# Side-chain edits in a minibinder against an Ignisphaera UPF0113 protein

An arginine projects from a loop of the target, a UPF0113 domain-containing protein from Ignisphaera, just ahead of a stretch rich in isoleucine and glycine. This stretch and a nearby helix form the site for a 63-residue minibinder. All structures and outcomes here are computed rather than measured, and real binding may differ.

Target sequence: MVEKQLINSVKVLIKDFINKCYSEELFTHLENAFDILSFSSRRRWTKIMLQPVATREIVLKSSKKLRIIGGGILAGWMWKGKFIPSPHLYNFIYDNYQKIGCAVSSKPQGVRAFLYGNDLLLVSLEKVLPPIEKGKYIAVIDSEDFKAIGIGMMLYSEDEIAELIKRGQMLTAIVKNVFDLGIHVRDEMFFI

Starting binder: MEDQEEFIKRLVRERIKDMSPDNRKLAFKFLVEYVRILIANGLPLFYMWFENGGKPVPVDFSV

This is the structural model for those sequences.
């Protein structure tokens, strides 16, 4: 009962994210290829996994004897009714559909800084990959290979960024670091 | 030369080495089949989590 209700609310949040950042067609493809699974952590975050439908039968068969507690693509997390996408979701979508939205790309120096837990500075911005909105979660993309290296929160709108550039405010933080893949190296248990 | 089946078995064996002996045997059989299905369907190798004595054990096949 509770698990079914949670799955429905998670599906709505992921659908809204994919529709906004990509397309309804892409969500339909994901929904057909994957089961959307949720797993509560002891930190009160809900991990959201996309498990390939092709593996459904053997996972179900084996789960009776083997305590399988998660599997597939880590799509992101749900916290207080908000979906926070994972860099792994962005990378899967890019690898399979060659699409990136709700993101900014960063120059190499900014990538390095972000992976050490720093915010992204305007001087490191390579390109806006729309849509973006002030206060919303976006991916930080490595401009050299198009891999998502972390998730941040936009601190400014596109118009405000344009104004900061005009004023030469290039050392302004424009994306607050929320999660970076370097944290996996520093604290491997944080998001697993 | 190592064929695909031996590669899969070696990868799985390494990733589950810290599980309990009973869980390791069951996990090995399951994960070899799981990875075989992923490859056969052109899907990426994915994470798998197992409970092992009250602590999650991640199994990461990404390289």
């Amino acid at each position: 009962m509770v698990e079914k209700q949670l799955i429905n609310s998670v599906k709505v949040l992921i659908k809204d994210f994919i529709n906004k950042c990509y397309s309804e067609e892409l969500f339909t493809h994901l929904e057909n290829a994957f089961d959307i699974l949720s797993f509560s952590s002891r930190r009160r975050w809900t991990k959201i996994m996309l498990q390939p439908v092709a593996t459904r039968e053997i996972v179900l068969k084996s789960s009776k004897k083997l305590r399988i507690i998660g599997g597939g693509i880590l799509a992101g997390w749900m916290w207080k009714g908000k979906f926070i996408p994972s860099p792994h979701l962005y990378n899967f979508i890019y690898d399979n559909y060659q699409k990136i939205g709700c993101a900014v790309s960063s120059k190499p120096q900014g990538v390095r800084a972000f992976l050490y837990g720093n915010d992204l500075l305007l001087v490191s911005l390579e390109k806006v990959l729309p849509p973006i909105e002030k206060g919303k979660y976006i991916a930080v993309i490595d401009s050299e290979d198009f891999k998502a290296i972390g998730i941040g929160m936009m601190l400014y709108s596109e118009d405000e960024i344009a104004e900061l550039i005009k004023r030469g405010q290039m050392l302004t933080a424009i994306v607050k670091n929320v999660f970076d893949l370097g944290i996996h190296v520093r604290d491997e248990m944080f998001f697993i | 030369m190592e064929d695909q089946e031996e590669f899969i078995k070696r990868l799985v064996r390494e990733r589950i080495k810290d599980m309990s002996p009973d869980n390791r045997k069951l996990a090995f059989k399951f994960l070899v089949e799981y990875v075989r299905i992923l490859i056969a369907n052109g899907l990426p190798l994915f994470y798998m989590w197992f409970e092992n004595g009250g602590k999650p054990v991640p199994v990461d096949f990404s390289v």

The binder's second helix lays F30, Y34 and I37 against the target helix bearing T55 and I58. Its first strand pairs with the backbone of target I69 and G70, and binder E51 forms a salt bridge with the target arginine, R67. Each candidate is compared with the parent sequence, the best design up to that point.

## M48R

Binder M48, in the first strand, rests against target G71. M48R is predicted to be a large loss for binding. The candidate cannot be placed reliably on the target, so its contacts are unknown. A long, charged side chain is probably hard to bury here.

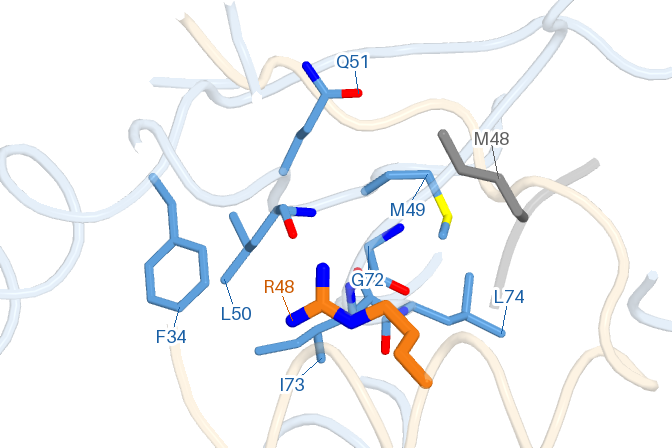
M48R, laid onto the parent's pose near target Q51, G72 and I73, with the old side chain gray, the new one orange and target residues blue. These views use one predicted model apiece and draw its polar contacts as dashes; only those that persist from model to model count as bonds in the text.

## N23Q and M48L

Binder N23, in the second helix, only grazes target L66, while M48 meets target G71. With N23Q and M48L, the modelled binder appears to bind less tightly. Q23 remains marginal, and L48 hardly reaches target G70 and G71. The shorter, branched leucine may be responsible, although neither edit is tested alone.

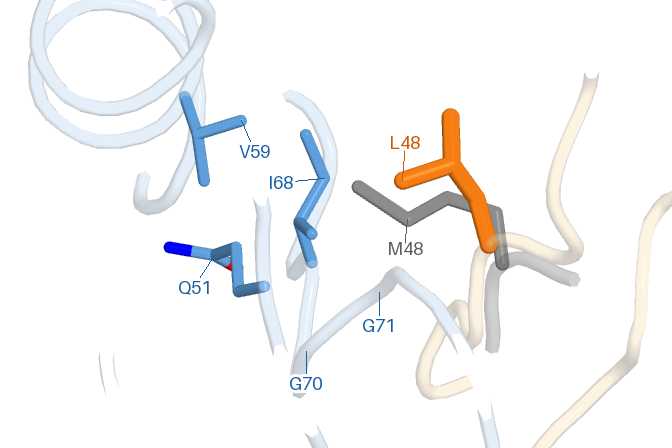
M48L beside target I68, G70 and G71.

## Y47F

Binder Y47, in the loop before the first strand, makes a backbone hydrogen bond with target G72. In the prediction, the Y47F candidate seems to bind about as strongly as the parent sequence, which is retained. F47 only brushes target G71 and G72, yet the hydroxyl appears dispensable in this background.

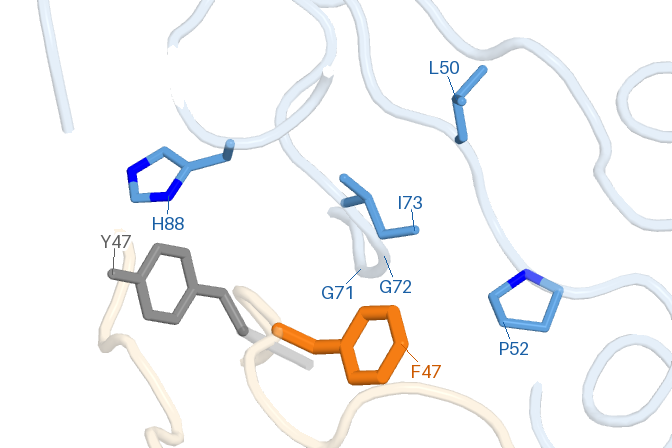
Y47F near target P52, G71 and G72.

## W49M

Consider W49M, which replaces a first-strand tryptophan lying along target I69 and G70. It is predicted to help binding and is carried forward. Binder M49 keeps the backbone hydrogen bonds to both residues and also reaches target M189 and I192. A flexible side chain plausibly settles into this nonpolar patch more easily than a rigid indole.

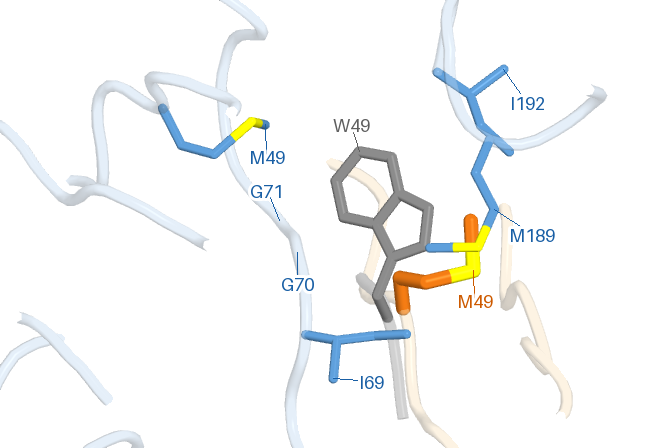
W49M among target I69, G70, M189 and I192.

## M48S

In the new parent sequence, binder M48 leans on target I68. Modelling M48S suggests much poorer binding. Serine scarcely meets target G70 and G71, and the neighbouring binder Y47 loses its hold on target G71 and I192. Together with the arginine and leucine candidates, this suggests that position 48 needs both reach and nonpolar character.

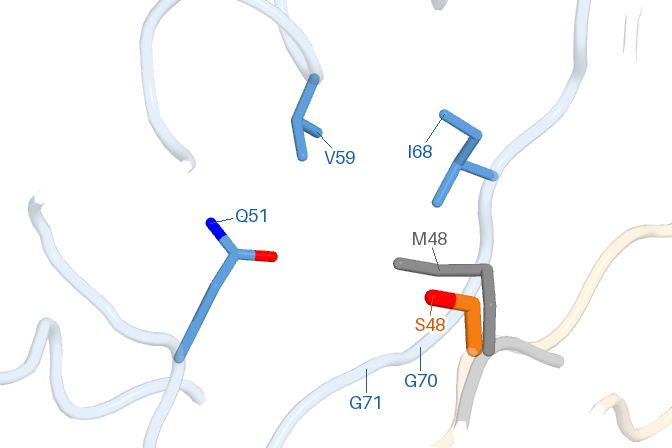
M48S beside target I68, G70 and G71.

## N52E

Binder N52 lies in the first strand, with no persistent target contact. N52E is a computed gain for binding and joins W49M in the parent sequence. E52 also stays clear of the target. Elsewhere, binder Y34 gains target V59 and binder F30 loses target L66, but these shifts do not explain the gain.

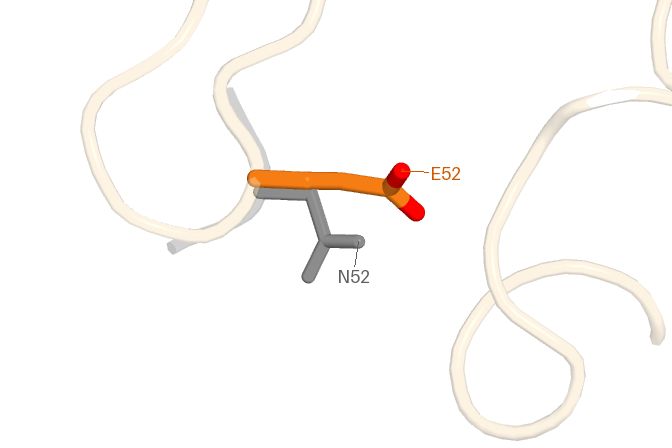
N52E, with no target residue close enough to draw.

## L38M

Binder L38, in the second helix, sits against target T55. With L38M, the binder is expected to bind less tightly. Methionine meets target P52 instead, while binder F46 loses target F34 and P52, and binder Y34 loses a hydrogen bond to target Q51. The longer side chain may be displacing its neighbours.

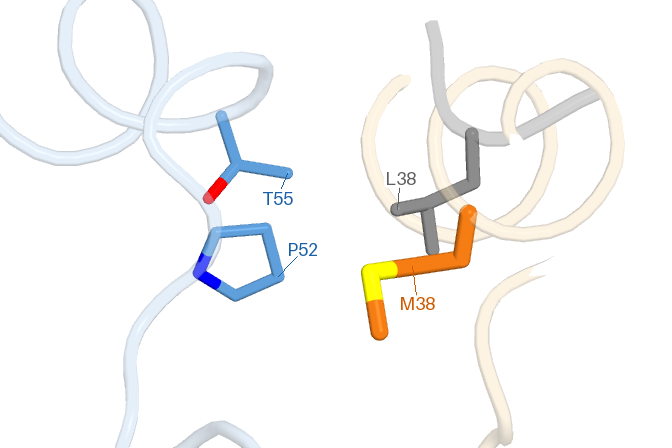
L38M beside target P52 and T55.

## F7R

Binder F7 belongs to the first helix and has no lasting contact with the target. The modelled F7R candidate seems to bind about as strongly as the parent sequence and is not kept. Arginine is likewise out of contact, which probably explains why such different chemistry is tolerated.

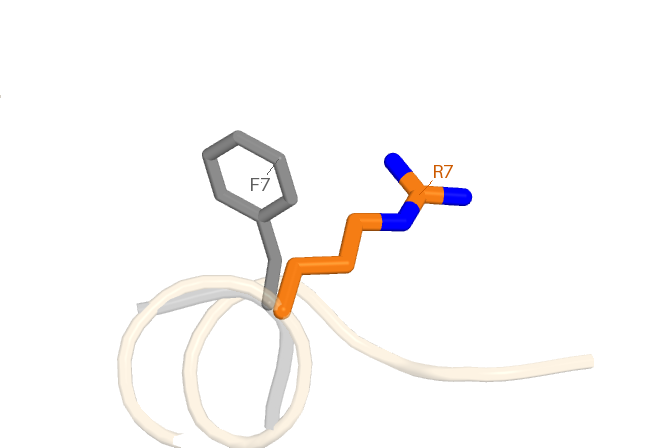
F7R, with no target residue near enough to show.

## M49F and F50S

Next come M49F and F50S, at adjacent strand positions. Binder M49 touches target I69, G70 and I192, and binder F50 covers target L66 and I68. The pair is predicted to hurt binding severely. F49 retains only target G70, losing the backbone hydrogen bond to target I69, and S50 makes little contact. Removing the ring at position 50 may loosen the strand pairing, though either edit could contribute.

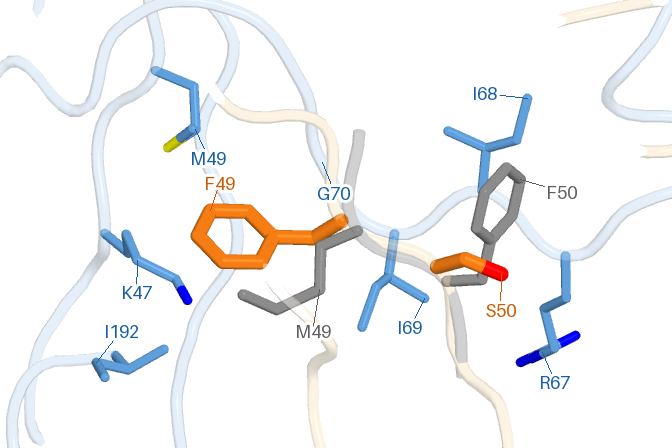
M49F and F50S along target R67, I68, I69 and G70.

## M49E

M49E puts a charge where binder methionine meets target I69, G70 and I192. The calculation suggests unchanged binding, and methionine stays. Glutamate preserves the backbone pairing, gives up target I192 and forms a salt bridge with target K47. The ion pair may compensate for the lost nonpolar contact.

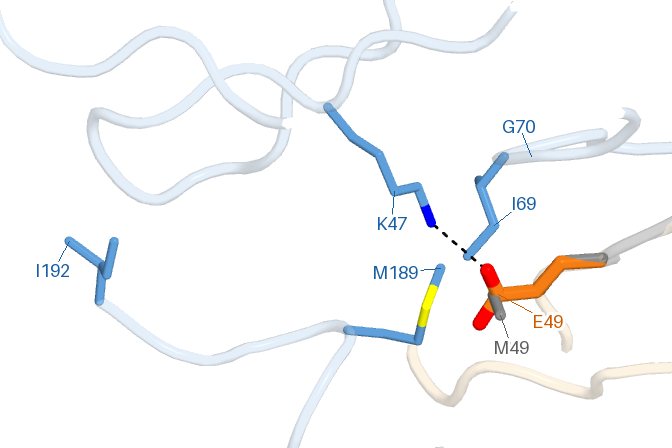
M49E near target K47, I69, G70 and I192.

## I37M and M49W

Binder I37, in the second helix, fits against target A54, T55 and I58, while binder M49 spans target I69, G70 and I192. Combining I37M with M49W is a large predicted loss for binding. M37 no longer touches target A54, and W49 lacks the contact with target I192. The earlier comparison at position 49 implicates tryptophan, but the share due to I37M is unknown.

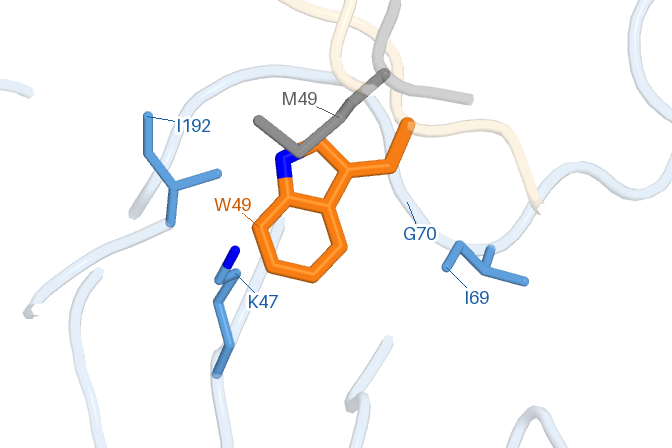
M49W near target K47, I69, G70 and I192.

## L38R and Y47I

Binder L38 contacts target T55, and binder Y47 lies against target M49 and G71. With L38R and Y47I, the modelled binder appears to bind far less tightly. I47 keeps the backbone hydrogen bond to target G72 but trades target G71 for L74. R38 shifts to target P52, and binder Y34 and F46 lose the same contacts as with L38M. That resemblance suggests crowding at position 38, without excluding a cost from Y47I.

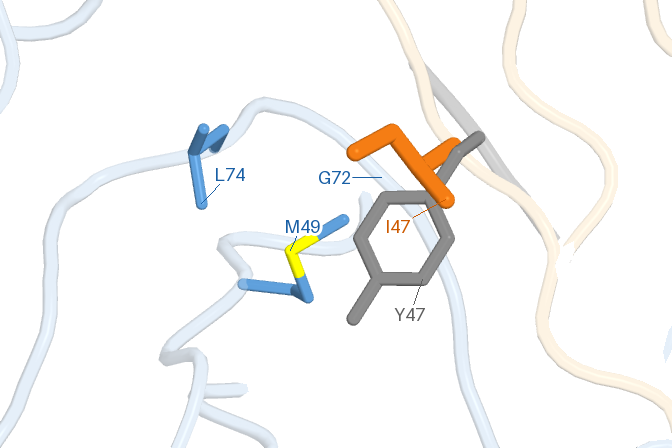
Y47I near target M49, G72 and L74, with the old binder laid onto the new pose.

## L26V

Binder L26, in the second helix, touches target K65 and L66. The L26V candidate is computed to bind about as strongly as the parent sequence, so leucine remains. Valine reaches both residues, although binder F30 loses target I68. A smaller nonpolar side chain apparently suffices here.

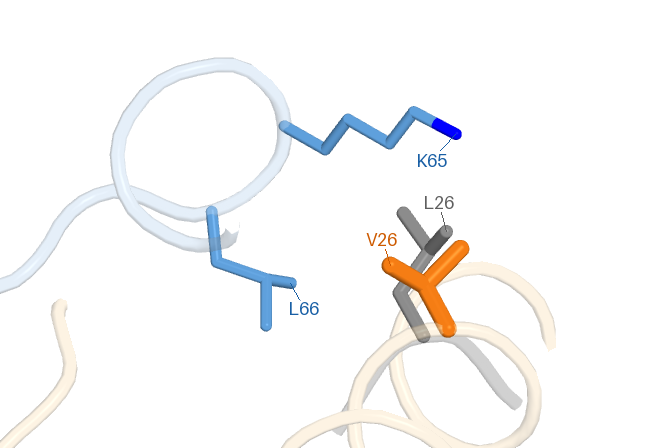
L26V beside target K65 and L66.

## M49F

Consider M49F alone, again replacing the methionine that lies against target I69, G70 and I192. It is expected to hurt binding. Phenylalanine keeps these partners and adds target M49, but binder Y34 loses its hydrogen bond to target Q51, and binder L38 leaves target T55. Accommodating a rigid ring may shift the binder's helix. The loss is milder than with F50S included, which supports a role for binder F50.

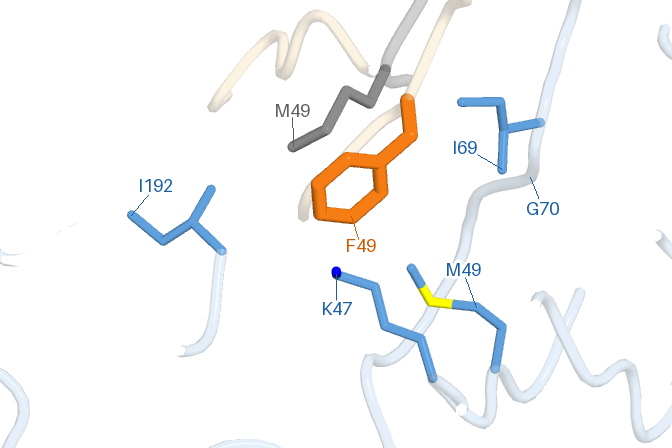
M49F among target M49, I69, G70 and I192.

## F46Y and P58L

Binder F46, in the loop, contacts target F34, P52, G72 and I73, whereas binder P58, in the second strand, has no stable target partner. Modelling F46Y with P58L suggests better binding, and both are carried forward. Y46 keeps all those contacts except target F34, and L58 now reaches target M189 and I192. The added nonpolar packing is a plausible cause, but neither edit is isolated.

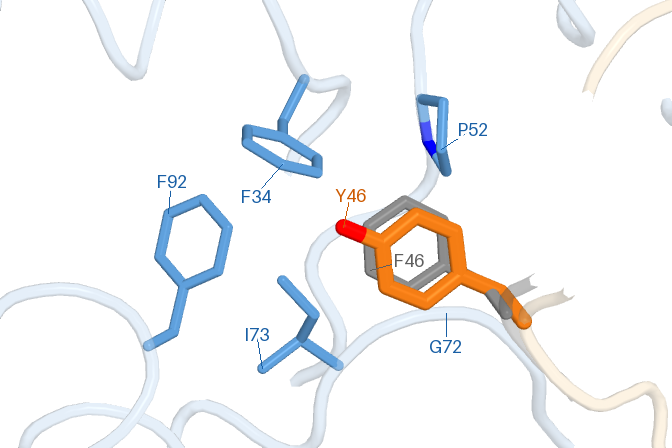
F46Y among target F34, P52, G72 and I73.

## L26M

L26M lengthens the binder side chain that meets target K65 and L66. It is predicted to be binding-neutral and is not adopted. Methionine keeps the same partners, as valine does, suggesting that this position is undemanding about shape.

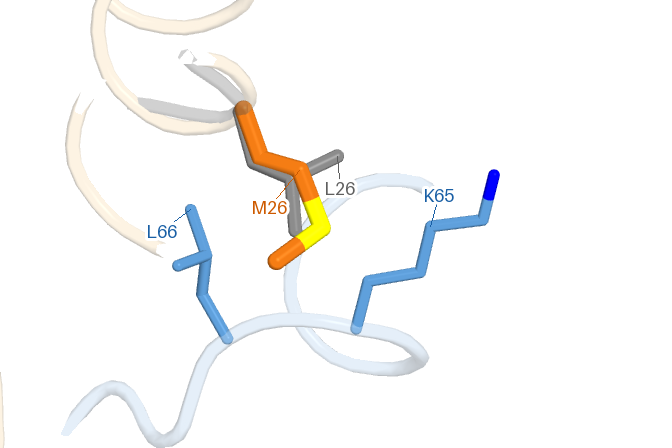
L26M beside target K65 and L66.

## The resulting design

The best design carries F46Y, W49M, N52E and P58L. It is predicted to bind far better than the starting binder, and its interface is modelled with confidence.

Final binder: MEDQEEFIKRLVRERIKDMSPDNRKLAFKFLVEYVRILIANGLPLYYMMFEEGGKPVLVDFSV

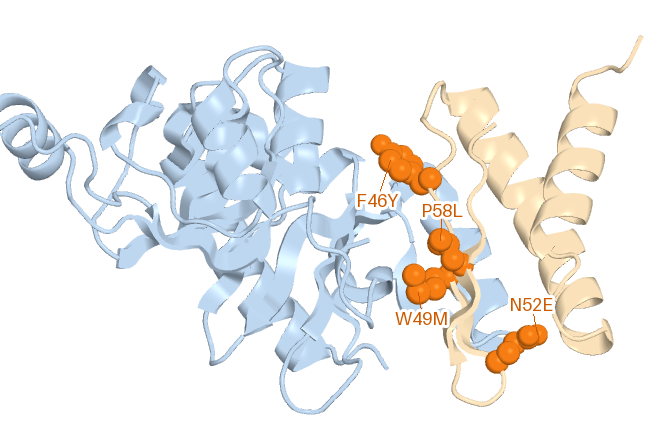
The final complex, with the target pale blue, the binder pale orange and the side chains from F46Y, W49M, N52E and P58L as orange spheres.

## What the target asks of a binder

The predictions favor a binder strand and loop that hydrogen-bond to the target backbone from R67 to G72. Along that strand, they favor methionine at position 48 and phenylalanine at 50, both against target I68. Binder position 49 does best with a flexible, unbranched side chain, either methionine reaching target M189 and I192 or glutamate pairing with target K47. Binder E51 supplies the salt bridge to target R67, though no candidate tests it.

On the binder's helix, F30, Y34, I37 and L38 present a largely nonpolar face to the target helix, with leucine preferred at 38. Binder Y46 and L58 are favored as a pair, and E52 for reasons the contacts leave open. Position 26 accepts several nonpolar side chains, and position 7 tolerates a charge. The predictions argue against arginine or serine at binder position 48, aromatic rings at 49, serine at 50, and longer side chains at 38.